# Substitutions at the interface between an antibody Fv and a DUF3846 domain-containing protein

An arginine on a surface strand sets the character of this site: a long, positively charged side chain with greasy residues close by. It belongs to a DUF3846 domain-containing protein from Butyricicoccus, and the binder is an antibody Fv, a VH paired with a VL. Structures and binding outcomes alike are computed estimates from predicted interfaces; nothing here has been measured.

Target sequence: MCRMNVLMIDTEHRMYWDDVPNTLEALQAAVGGNIEVVPMDTHLCVICNEEDKLLGLPPVAAMPARRDVLCGPLVICRTTPDGEFTDAEEDDLYTVGEYLILVRCTEGDQ

Starting template: VH: QVQLVQSGAEVKKPGASVKVSCKASGYTFTYYLMHWVRQAPGQGLEWMGEIFPYNNFINYNEKFNTRVTMTRDTSTSTVYMELSSLRSEDTAVYYCVLVPLEPHGPGIDYWGQGTTVTVSS VL: DIQLTQSPSFLSASVGDRVTITCSASTSLNYLEWYQQKPGKAPKLLIYTVSNLASGVPSRFSGSGSGTEFTLTISSLQPEDFATYYCHQERSFQWTFGQGTKLEIK

Folding the sequences together gives this model.
Amino acid sequence: MCRMNVLMIDTEHRMYWDDVPNTLEALQAAVGGNIEVVPMDTHLCVICNEEDKLLGLPPVAAMPARRDVLCGPLVICRTTPDGEFTDAEEDDLYTVGEYLILVRCTEGDQ
Amino acid sequence: QVQLVQSGAEVKKPGASVKVSCKASGYTFTYYLMHWVRQAPGQGLEWMGEIFPYNNFINYNEKFNTRVTMTRDTSTSTVYMELSSLRSEDTAVYYCVLVPLEPHGPGIDYWGQGTTVTVSS
Amino acid sequence: DIQLTQSPSFLSASVGDRVTITCSASTSLNYLEWYQQKPGKAPKLLIYTVSNLASGVPSRFSGSGSGTEFTLTISSLQPEDFATYYCHQERSFQWTFGQGTKLEIK
């Protein structure tokens, strides 16, 4: 069973590393439905629920470059030139910080 | 109908400050960015910075980060841009730009009417 | 940081012509916008995320490209299309505009 190390962002806005099966089923379970693949740079993508709007999933991250908000649990991993998923790496946190702003249901600074 | 209304034209002396307001109305989306872009006469577009009113995330163009301050008033849906230590090269039209952030959003943005700031002695 | 260079800086064309404007980025981008600006007016979004037509924009406008090279195409130039065009990107929460391409009637 092929596994991969991924960065998770949950609906409580916790970011953590996880080791998951590299299968469509595992990714669908992680996001709670059919997946959508959203590229960040040439190597990194965010996987989210394709039906997040229909399901009313909570917002998790704004992505200004797409003029978009990604909702529900997010999975971040690398892609190969063949379009397959593979391990995210610690250096990828820099790239995440170039594209995503966590959005929360908190008061912030008012 | 989304509208952005900016404060009126300003004439300033070198060394003064200017504070331009941008009031947003007619929108229903929760998340959006407010940007400020200026354009000197006959020149291209120059980005000054952004504010994310939802959580007051602010990011300035490094060129301006010592002279520009952006603030918000959520009760009036108004964003402000203040530029200090004005010089003649700051003469420009200043635009606020509202960029909605929505799940699978339609990709539209809204520009204010522009505020002309003239810096002269 | 990220630089956008447009080509040409100036273009003269006739109504009915097919017009192509290019934007070259200093690094690979997945997301790029095109704006139109007429004299005395604020810019108007034409294309977002490389190839998506913005709301209310005529279908004669199209965007394409990948990596570092992007194009805006007007398939049949109309009198109202004479304007200055800017490419635009946002990465690391920084907006960058190209220097602009002025499109004039010949």
């Amino acid at each position: 069973m092929c596994r991969m190390n991924v960065l998770m962002i949950d609906t409580e806005h916790r970011m953590y590393w996880d080791d998951v099966p590299n299968t469509l089923e595992a990714l669908q379970a992680a996001v709670g439905g059919n997946i959508e693949v959203v590229p960040m740079d040439t190597h990194l993508c965010v996987i989210c629920n394709e039906e997040d709007k229909l399901l009313g999933l909570p917002p998790v991250a704004a992505m200004p470059a797409r003029r978009d908000v990604l909702c529900g649990p997010l999975v971040i991993c690398r892609t190969t030139p063949d379009g397959e998923f593979t391990d995210a790496e610690e250096d990828d946190l820099y790239t995440v910080g170039e594209y995503l702003i966590l959005v929360r249901c908190t008061e912030g600074d008012q | 109908q989304v509208q952005l209304v900016q404060s009126g034209a300003e004439v300033k002396k070198p060394g003064a400050s200017v504070k331009v307001s941008c009031k947003a109305s007619g929108y229903t989306f929760t998340y959006y960015l407010m940007h400020w872009v200026r354009q000197a006469p006959g020149q291209g577009l120059e980005w000054m910075g952004e504010i994310f009113p939802y959580n007051n995330f602010i990011n300035y163009n490094e060129k301006f980060n010592t002279r520009v301050t952006m603030t918000r008033d959520t009760s009036t849906s108004t964003v402000y841009m203040e530029l200090s230590s004005l010089r003649s090269e700051d003469t420009a039209v200043y635009y606020c730009v509202l960029v909605p952030l929505e799940p699978h959003g339609p990709g539209i943005d809204y520009w204010g009417q522009g505020t002309t700031v003239t810096v002269s002695s | 940081d990220i630089q956008l260079t447009q080509s040409p800086s100036f273009l003269s064309a006739s109504v009915g012509d097919r017009v192509t404007i290019t934007c070259s980025a200093s690094t690979s981008l997945n997301y790029l916008e095109w704006y139109q600006q007429k004299p005395g007016k604020a810019p108007k979004l034409l294309i977002y995320t490389v190839s998506n037509l913005a709301s209310g924009v005529p279908s004669r406008f199209s965007g394409s490209g990948s990596g570092t090279e992007f194009t805006l195409t007007i398939s049949s130039l109309q009198p109202e299309d004479f304007a200055t065009y800017y490419c635009h990107q946002e990465r690391s929460f920084q907006w960058t505009f190209g220097q602009g391409t002025k499109l004039e009637i010949k």

Numbering runs sequentially along each chain. Binder residues carry the label VH or VL; the others belong to the target.

The arginine is Arg67. In the starting model, VH Val99 and VH Leu101 pack against it, VH Asp109 forms a salt bridge with it, and VL Tyr35 hydrogen-bonds to it. Around it lie Pro64, Val69, Ile101 and Val103, with acidic Glu98 on the side facing VL.

## Candidate 1

Affinity annotation (VH Pro100→Leu + VL Tyr31→Lys + VL Arg91→Ile): a large predicted decline from the template. In the template, VL Tyr31 (CDR-L1) packs on Pro39, Met63, Ala65, Arg66 and Tyr99, and its side chain hydrogen-bonds to the Pro39 backbone. VL Arg91 (CDR-L3) forms a salt bridge with Glu98 and also contacts Tyr99, while VH Pro100 (CDR-H3) only grazes Arg67. The candidate cannot be placed reliably, so its new contacts are unknown. One plausible factor is that lysine brings positive charge, and no aromatic ring, to a spot beside Arg66. The template is unchanged.

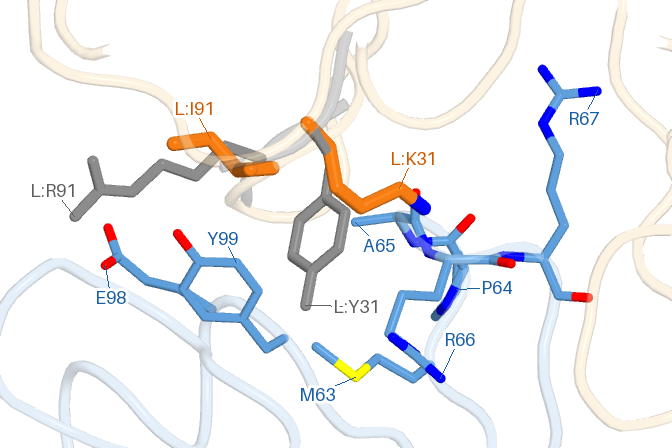
VL Tyr31→Lys and VL Arg91→Ile modelled onto the earlier pose, with old side chains gray, new ones orange and target residues, including Arg66, Glu98 and Tyr99, blue. Each close-up shows one of several predicted models, with close polar atoms joined by dashes; the text follows the consensus of the predictions, so the two can differ.

## Candidate 2

VH Tyr54→Asp + VH Phe57→Tyr + VL Glu90→Tyr probably improves binding, by a plain predicted margin. VH Tyr54 (CDR-H2) packs on Val103 and Arg104 and hydrogen-bonds to the backbone of Arg104 and Cys105; Asp54 keeps only its links to Arg104. VH residue 57 (CDR-H2) packs on Ile101 before and after. VL Glu90 (CDR-L3) packs on Pro64, and Tyr90 extends that to Ala65. Elsewhere, VL Glu33 gains a salt bridge with Arg67. An uncharged aromatic ring probably suits Pro64 and Ala65 better than glutamate does, though the three changes are not separated. All three enter the template.

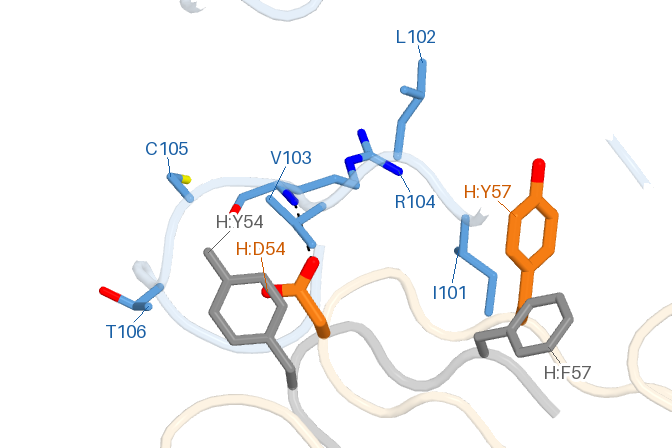
VH Tyr54→Asp and VH Phe57→Tyr beside target residues Ile101, Val103 and Arg104.

## Candidate 3

VH Asn56→Arg + VH Pro103→Leu + VL Tyr48→Lys: binding is predicted to deteriorate sharply versus the template. VH residue 56 (CDR-H2) has no lasting contact in either form. VH Pro103 (CDR-H3) packs on Val69 and Cys71; Leu103 keeps only Val69. VL Tyr48 (framework) packs on Arg67, and so does Lys48. VH Asp54 loses its contacts with Arg104, and VH His104 its hydrogen bond to Asp52. Setting lysine against Arg67 puts like charges together, which may contribute. The template stays as it was.

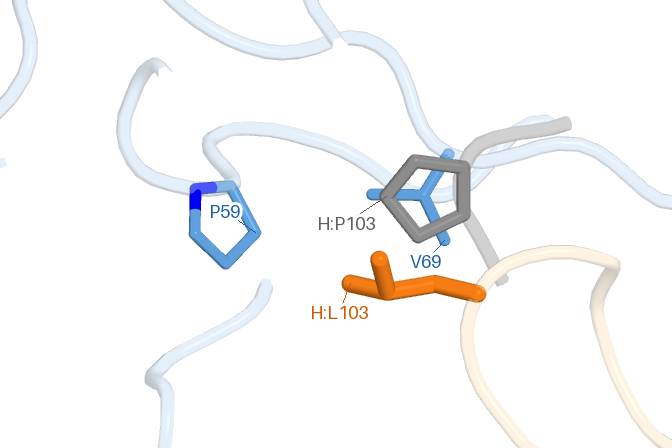
VH Pro103→Leu beside target residues Pro59 and Val69, with the earlier binder laid onto the new pose.

## Candidate 4

The model suggests that VH Asp54→Met + VH Pro103→Val + VL Glu33→Asp leaves affinity for the target plainly lower than before. VH Asp54 gives up its side-chain hydrogen bond to the Arg104 backbone and its packing there; Met54 instead bonds through its own backbone to Thr106. VH Val103 loses Val69 and Cys71, touching Arg67 only lightly. VL Asp33 (CDR-L1) preserves the salt bridge with Arg67. VH Phe52 also leaves Ile101, while VH Leu101 gains contacts with Asp68 and Val69. These contacts do not show which substitution is responsible. The template is retained.

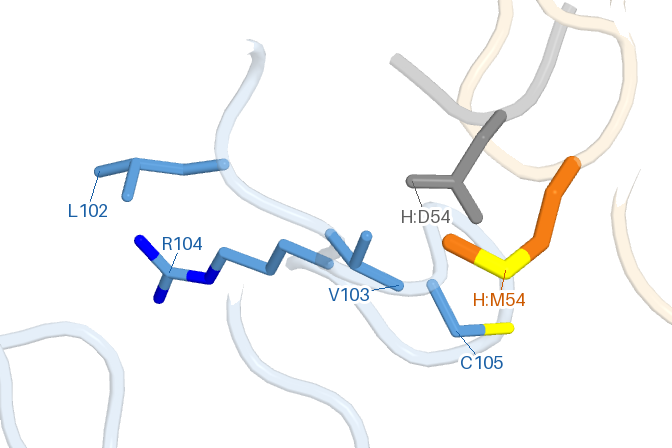
VH Asp54→Met beside target residues Val103, Arg104 and Cys105.

## Candidate 5

Affinity annotation (VH Asp54→Tyr + VL Tyr90→Glu + VL Trp95→Ser): a plain predicted decline from the template. VH Tyr54 trades the Arg104 contacts for packing on Pro59 and Val103. VL Glu90 keeps Pro64 but loses Ala65, and VL residue 95 (CDR-L3) has no lasting contact either way. The whole pose shifts: VH Tyr31 (CDR-H1) leaves Val69 and Val103 for Lys53 and the backbone of Gly56 and Leu57. Returning a charged glutamate to the Pro64–Ala65 surface is a likely contributor, consistent with candidate 2. The template does not change.

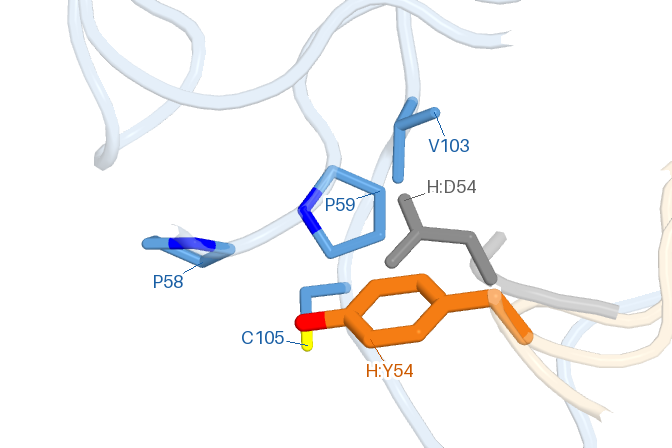
VH Asp54→Tyr beside target residues Pro59, Val103 and Cys105, with the earlier binder laid onto the new pose.

## Candidate 6

VH Pro103→Thr + VH His104→Tyr + VL Ser92→Lys probably impairs binding, with a plain predicted loss. VH Thr103 exchanges packing on Val69 and Cys71 for slight contact with Arg67. VH His104 (CDR-H3) had hydrogen bonds to Asp52 and, through its backbone, Asp68; Tyr104 has no lasting contact. VL Ser92 (CDR-L3) hydrogen-bonds to Glu98, whereas Lys92 only packs on it. VH Leu101 gains a backbone pairing with Val69. The contacts leave the relative weight of these changes open. The template carries on unaltered.

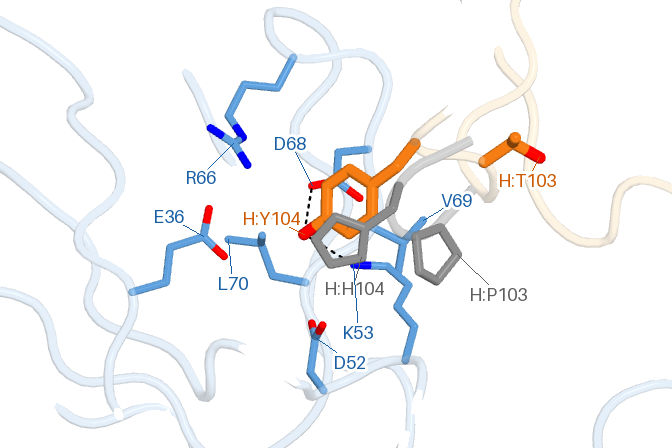
VH His104→Tyr and VH Pro103→Thr beside target residues Asp52, Lys53, Asp68 and Val69.

## Candidate 7

VH Pro103→Gln + VH Ile108→Glu + VL Phe93→Ser: binding is predicted to improve plainly over the template. VH Gln103 moves from Val69 and Cys71 to Lys53. VH residue 108 (CDR-H3) touches Arg67 lightly before and after. VL Phe93 (CDR-L3) packs on Gly97 and Glu98; Ser93 instead hydrogen-bonds to the Gly97 backbone and pairs backbone to backbone with Glu98. VH Phe52 gains Ala62, although VH His104 loses both its hydrogen bonds. A small polar serine may suit the Gly97–Glu98 edge better than a bulky phenyl ring. All three substitutions join the template.

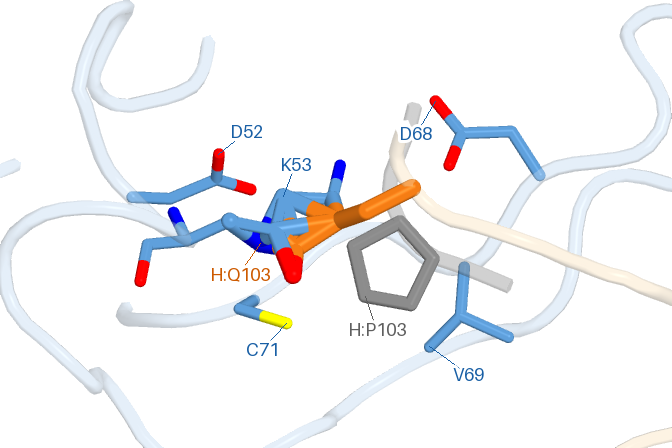
VH Pro103→Gln beside target residues Lys53, Asp68, Val69 and Cys71.

## Candidate 8

The model suggests that VH Tyr31→Asp + VH Val99→Phe + VL Ser92→Gly leaves affinity for the target plainly lower than before. VH Tyr31 packs on Pro59, Val69 and Val103; Asp31 has no lasting contact. VH Phe99 (CDR-H3) still packs on Arg67, as valine did. VL Gly92 loses serine's hydrogen bond to Glu98 and most of the packing. VH Phe52 also withdraws from Ala62 and Ile101. A small, charged aspartate is probably a poor substitute for an aromatic ring on this greasy patch. The template holds.

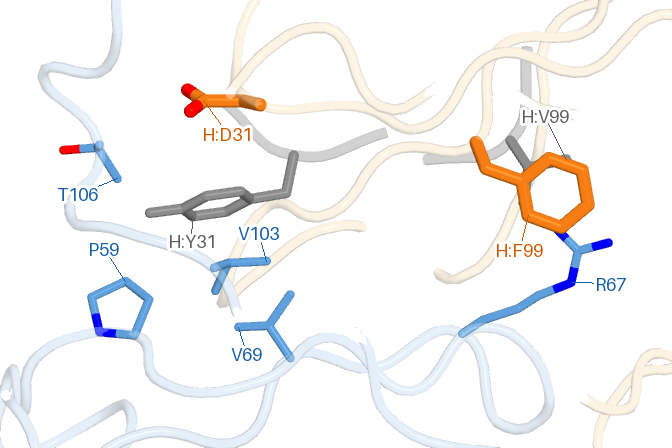
VH Tyr31→Asp and VH Val99→Phe beside target residues Pro59, Arg67, Val69 and Val103.

## Candidate 9

Affinity annotation (VH Tyr57→Gln + VL Asn30→Val + VL Arg91→Ile): no predicted departure from the template. VH Gln57 has only slight contact with Ile101. VL Asn30 (CDR-L1) packs on Pro39 and hydrogen-bonds to the backbone of Met40 and Asp41; Val30 drops those bonds but packs on Pro39, Asp41 and Thr42. VL Arg91 gives up salt bridges with Asp41 and Glu98, yet Ile91 still packs on Glu98 and Tyr99. Retained packing may offset the lost polar contacts. None of the three is carried forward.

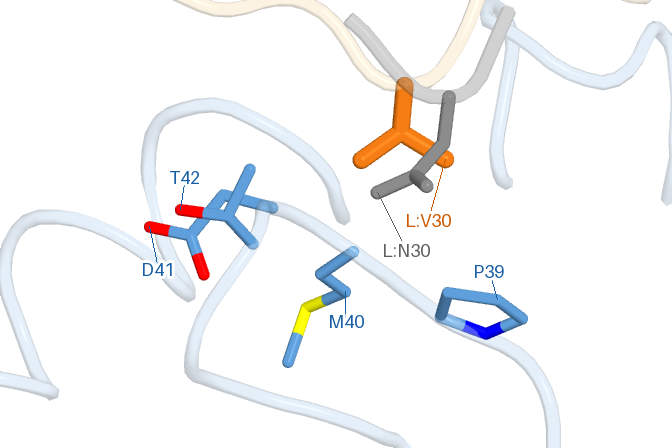
VL Asn30→Val beside target residues Pro39, Met40, Asp41 and Thr42.

## Candidate 10

VH Leu101→Lys + VH His104→Asp + VH Gly107→Trp probably impairs binding, and the predicted loss is large. VH Leu101 (CDR-H3) packs on Arg67 and Asp68 in the template; VH His104 and VH Gly107 (CDR-H3) have no lasting contacts there. The model gives no trustworthy placement for the candidate. Lysine at position 101 would bring positive charge towards Arg67, a likely but unisolated problem. The template remains in place.

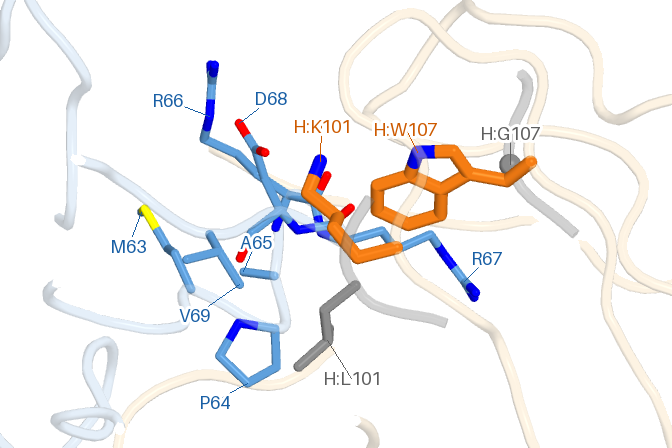
VH Leu101→Lys and VH Gly107→Trp modelled onto the earlier pose, near target residues Pro64, Arg67 and Asp68.

## Candidate 11

VH Asp54→Tyr + VL Arg91→Ser + VL Gln94→Ser: binding is predicted to deteriorate greatly versus the template. VH Asp54 hydrogen-bonds to the Arg104 backbone and packs on that residue. VL Arg91 bridges Asp41 and Glu98 and contacts Tyr99, while VL Gln94 (CDR-L3) has no lasting contact. Again the new arrangement is too uncertain to read. Serine may be too short and uncharged to replace either arginine's salt bridges or its packing. The template is kept.

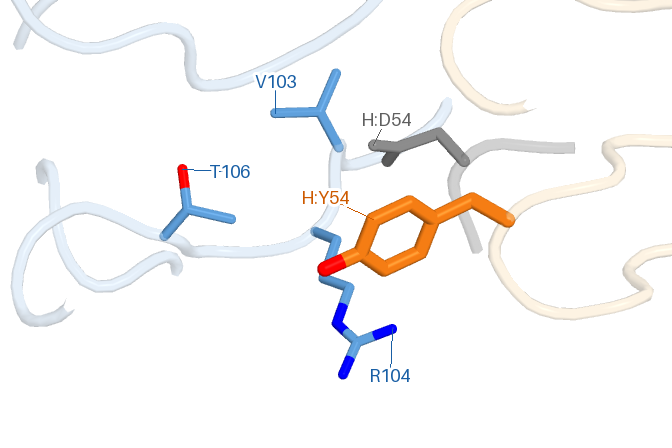
VH Asp54→Tyr modelled onto the earlier pose, near target residues Val103, Arg104 and Thr106.

## Candidate 12

The model suggests that VH Tyr31→Phe + VH Leu101→Asp + VL Ser93→Tyr leaves affinity for the target far lower than before. The template has VH Tyr31 on Pro59, Val69 and Val103, VH Leu101 on Arg67 and Asp68, and VL Ser93 bonded to Gly97 and Glu98. What replaces these contacts cannot be said, because the predicted pose is unreliable. Aspartate at VH 101 would bring like charge towards Asp68, one possible cause among three changes. The template is not updated.

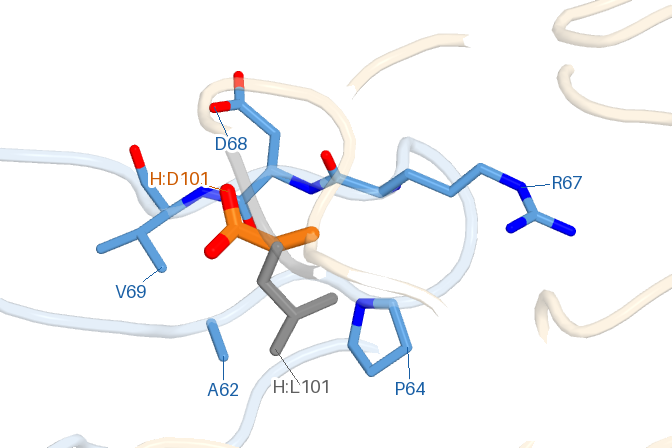
VH Leu101→Asp modelled onto the earlier pose, near target residues Pro64, Arg67 and Asp68.

## Candidate 13

Affinity annotation (VH Tyr57→Val + VH His104→Glu + VL Trp95→Asn): a plain predicted improvement over the template. VH Val57 packs on Ile101, as tyrosine did. VH residue 104 and VL residue 95 have no lasting contact in either form. Elsewhere, VL Ser92 and VL Ser93 gain hydrogen bonds from their own backbones to Glu98, and VL Thr49 packs on Arg66, while VL Arg91 loses its salt bridge with Glu98. Valine is a reasonable greasy partner for Ile101, but the direct contacts do not fully explain the gain. All three substitutions enter the template.

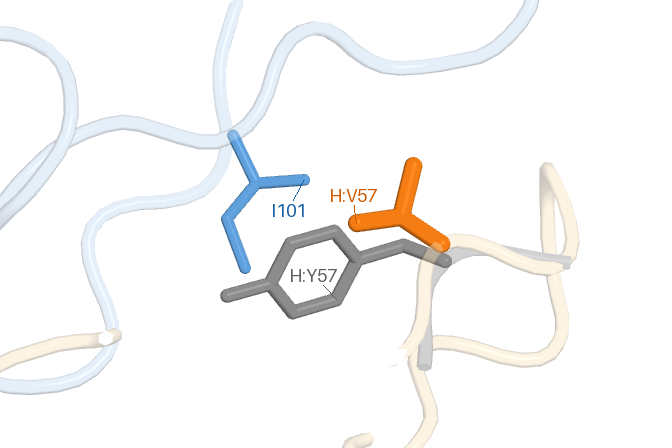
VH Tyr57→Val beside target residue Ile101.

## Candidate 14

VH Asp54→Tyr + VH Gln103→Ile + VH Asp109→Glu probably makes no difference to predicted binding. VH Tyr54 gives up hydrogen bonds and packing at Arg104 for packing on Val103 and Cys105. VH Ile103 packs on Lys53 where glutamine packed on Asp68. VH Glu109 (CDR-H3) maintains the salt bridge with Arg67. VH Phe52 loses Ala62, and VL Asn30 its bond to the Met40 backbone. Keeping an acid opposite Arg67 may help binding hold. The template is untouched.

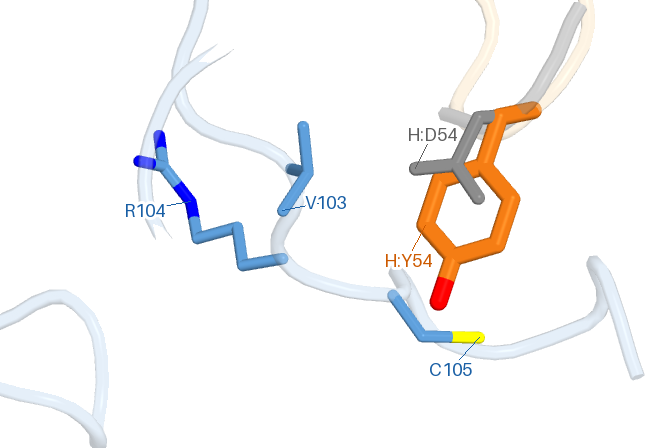
VH Asp54→Tyr beside target residues Val103, Arg104 and Cys105.

## Candidate 15

VH Tyr31→Arg + VH Pro100→Thr + VH Leu101→Lys: binding is predicted to deteriorate severely versus the template. VH Arg31 keeps only slight contact with Pro59 and Cys105, losing the packing on Val69 and Val103. VH Thr100 grazes Arg67 just as proline did. VH Lys101 still packs on Arg67 but loses Pro64. VL Arg91 regains its salt bridge with Glu98, while VL Ser92 and VL Ser93 lose their backbone bonds to it. Lysine against Arg67 again sets like charges together, a probable contributor. The template stands.

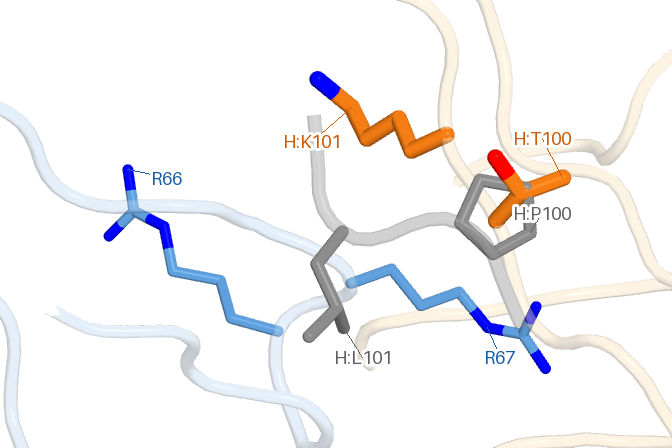
VH Leu101→Lys and VH Pro100→Thr beside target residues Arg66 and Arg67, with the earlier binder laid onto the new pose.

## Candidate 16

The model suggests that VH Glu102→Asp + VH Gln103→Ile + VL Asn30→Phe leaves affinity for the target where it was. VH Asp102 (CDR-H3) gains a salt bridge with Lys53, packing on Val69 and a backbone pairing with Arg67, but sits near like-charged Asp68. VH Ile103 loses glutamine's packing on Asp68. VL Phe30 packs on Pro39 and Asp41 without asparagine's hydrogen bonds to the backbone of Met40 and Asp41. The attraction to Lys53 may be offset by repulsion from Asp68. The template is not replaced.

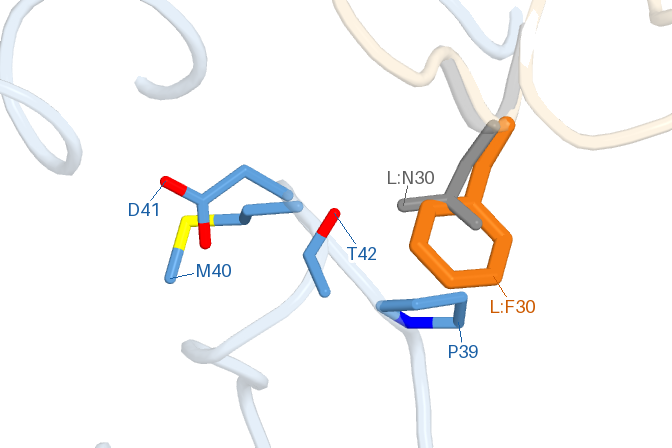
VL Asn30→Phe beside target residues Pro39, Met40, Asp41 and Thr42.

## Overall best

Candidate 13 is the overall best, predicted to bind far better than the starting design. Relative to that start it carries VH Tyr54→Asp + VH Phe57→Val + VH Pro103→Gln + VH His104→Glu + VH Ile108→Glu + VL Glu90→Tyr + VL Phe93→Ser + VL Trp95→Asn.

Final sequence: VH: QVQLVQSGAEVKKPGASVKVSCKASGYTFTYYLMHWVRQAPGQGLEWMGEIFPDNNVINYNEKFNTRVTMTRDTSTSTVYMELSSLRSEDTAVYYCVLVPLEQEGPGEDYWGQGTTVTVSS VL: DIQLTQSPSFLSASVGDRVTITCSASTSLNYLEWYQQKPGKAPKLLIYTVSNLASGVPSRFSGSGSGTEFTLTISSLQPEDFATYYCHQYRSSQNTFGQGTKLEIK

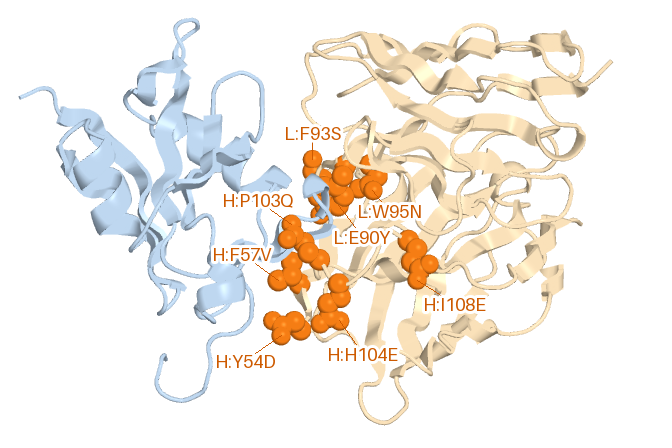
The whole final complex, with the target pale blue, the binder pale orange and the side chains that differ from the start shown as orange spheres.

## What this target wants from a binder

The predictions favor acids facing Arg67. VH Asp109 and VL Glu33 both form salt bridges with it, and the shorter or longer acid preserves each bridge. Beside it, VH 101 appears to need a greasy side chain: every candidate with lysine or aspartate there fares far worse, though always alongside other changes.

VH 31 favors tyrosine, which covers Pro59, Val69 and Val103. Aspartate and arginine lose that packing; phenylalanine was tried only beside a disruptive-looking change at VH 101, so it remains unresolved. VH 57 calls for modest contact with Ile101, and valine serves in the best design.

On the VL side, the predictions favor tyrosine at 90 over Pro64 and Ala65, and small serines at 92 and 93 along Gly97 and Glu98. Tyrosine at 31 is best kept, on the evidence of one combined change.

Other positions are more forgiving. VL 30 accepts asparagine, valine or phenylalanine. VL 91 tolerates isoleucine in one setting, but serine accompanies a large loss. VH 54 carries aspartate in the best design, while tyrosine ranges from neutral to far worse depending on its companions. VH 103 favors glutamine, with isoleucine neutral and leucine, valine and threonine all found in weaker candidates.

Above all, the predictions advise against adding positive charge near Arg67 or stripping the greasy contacts around it.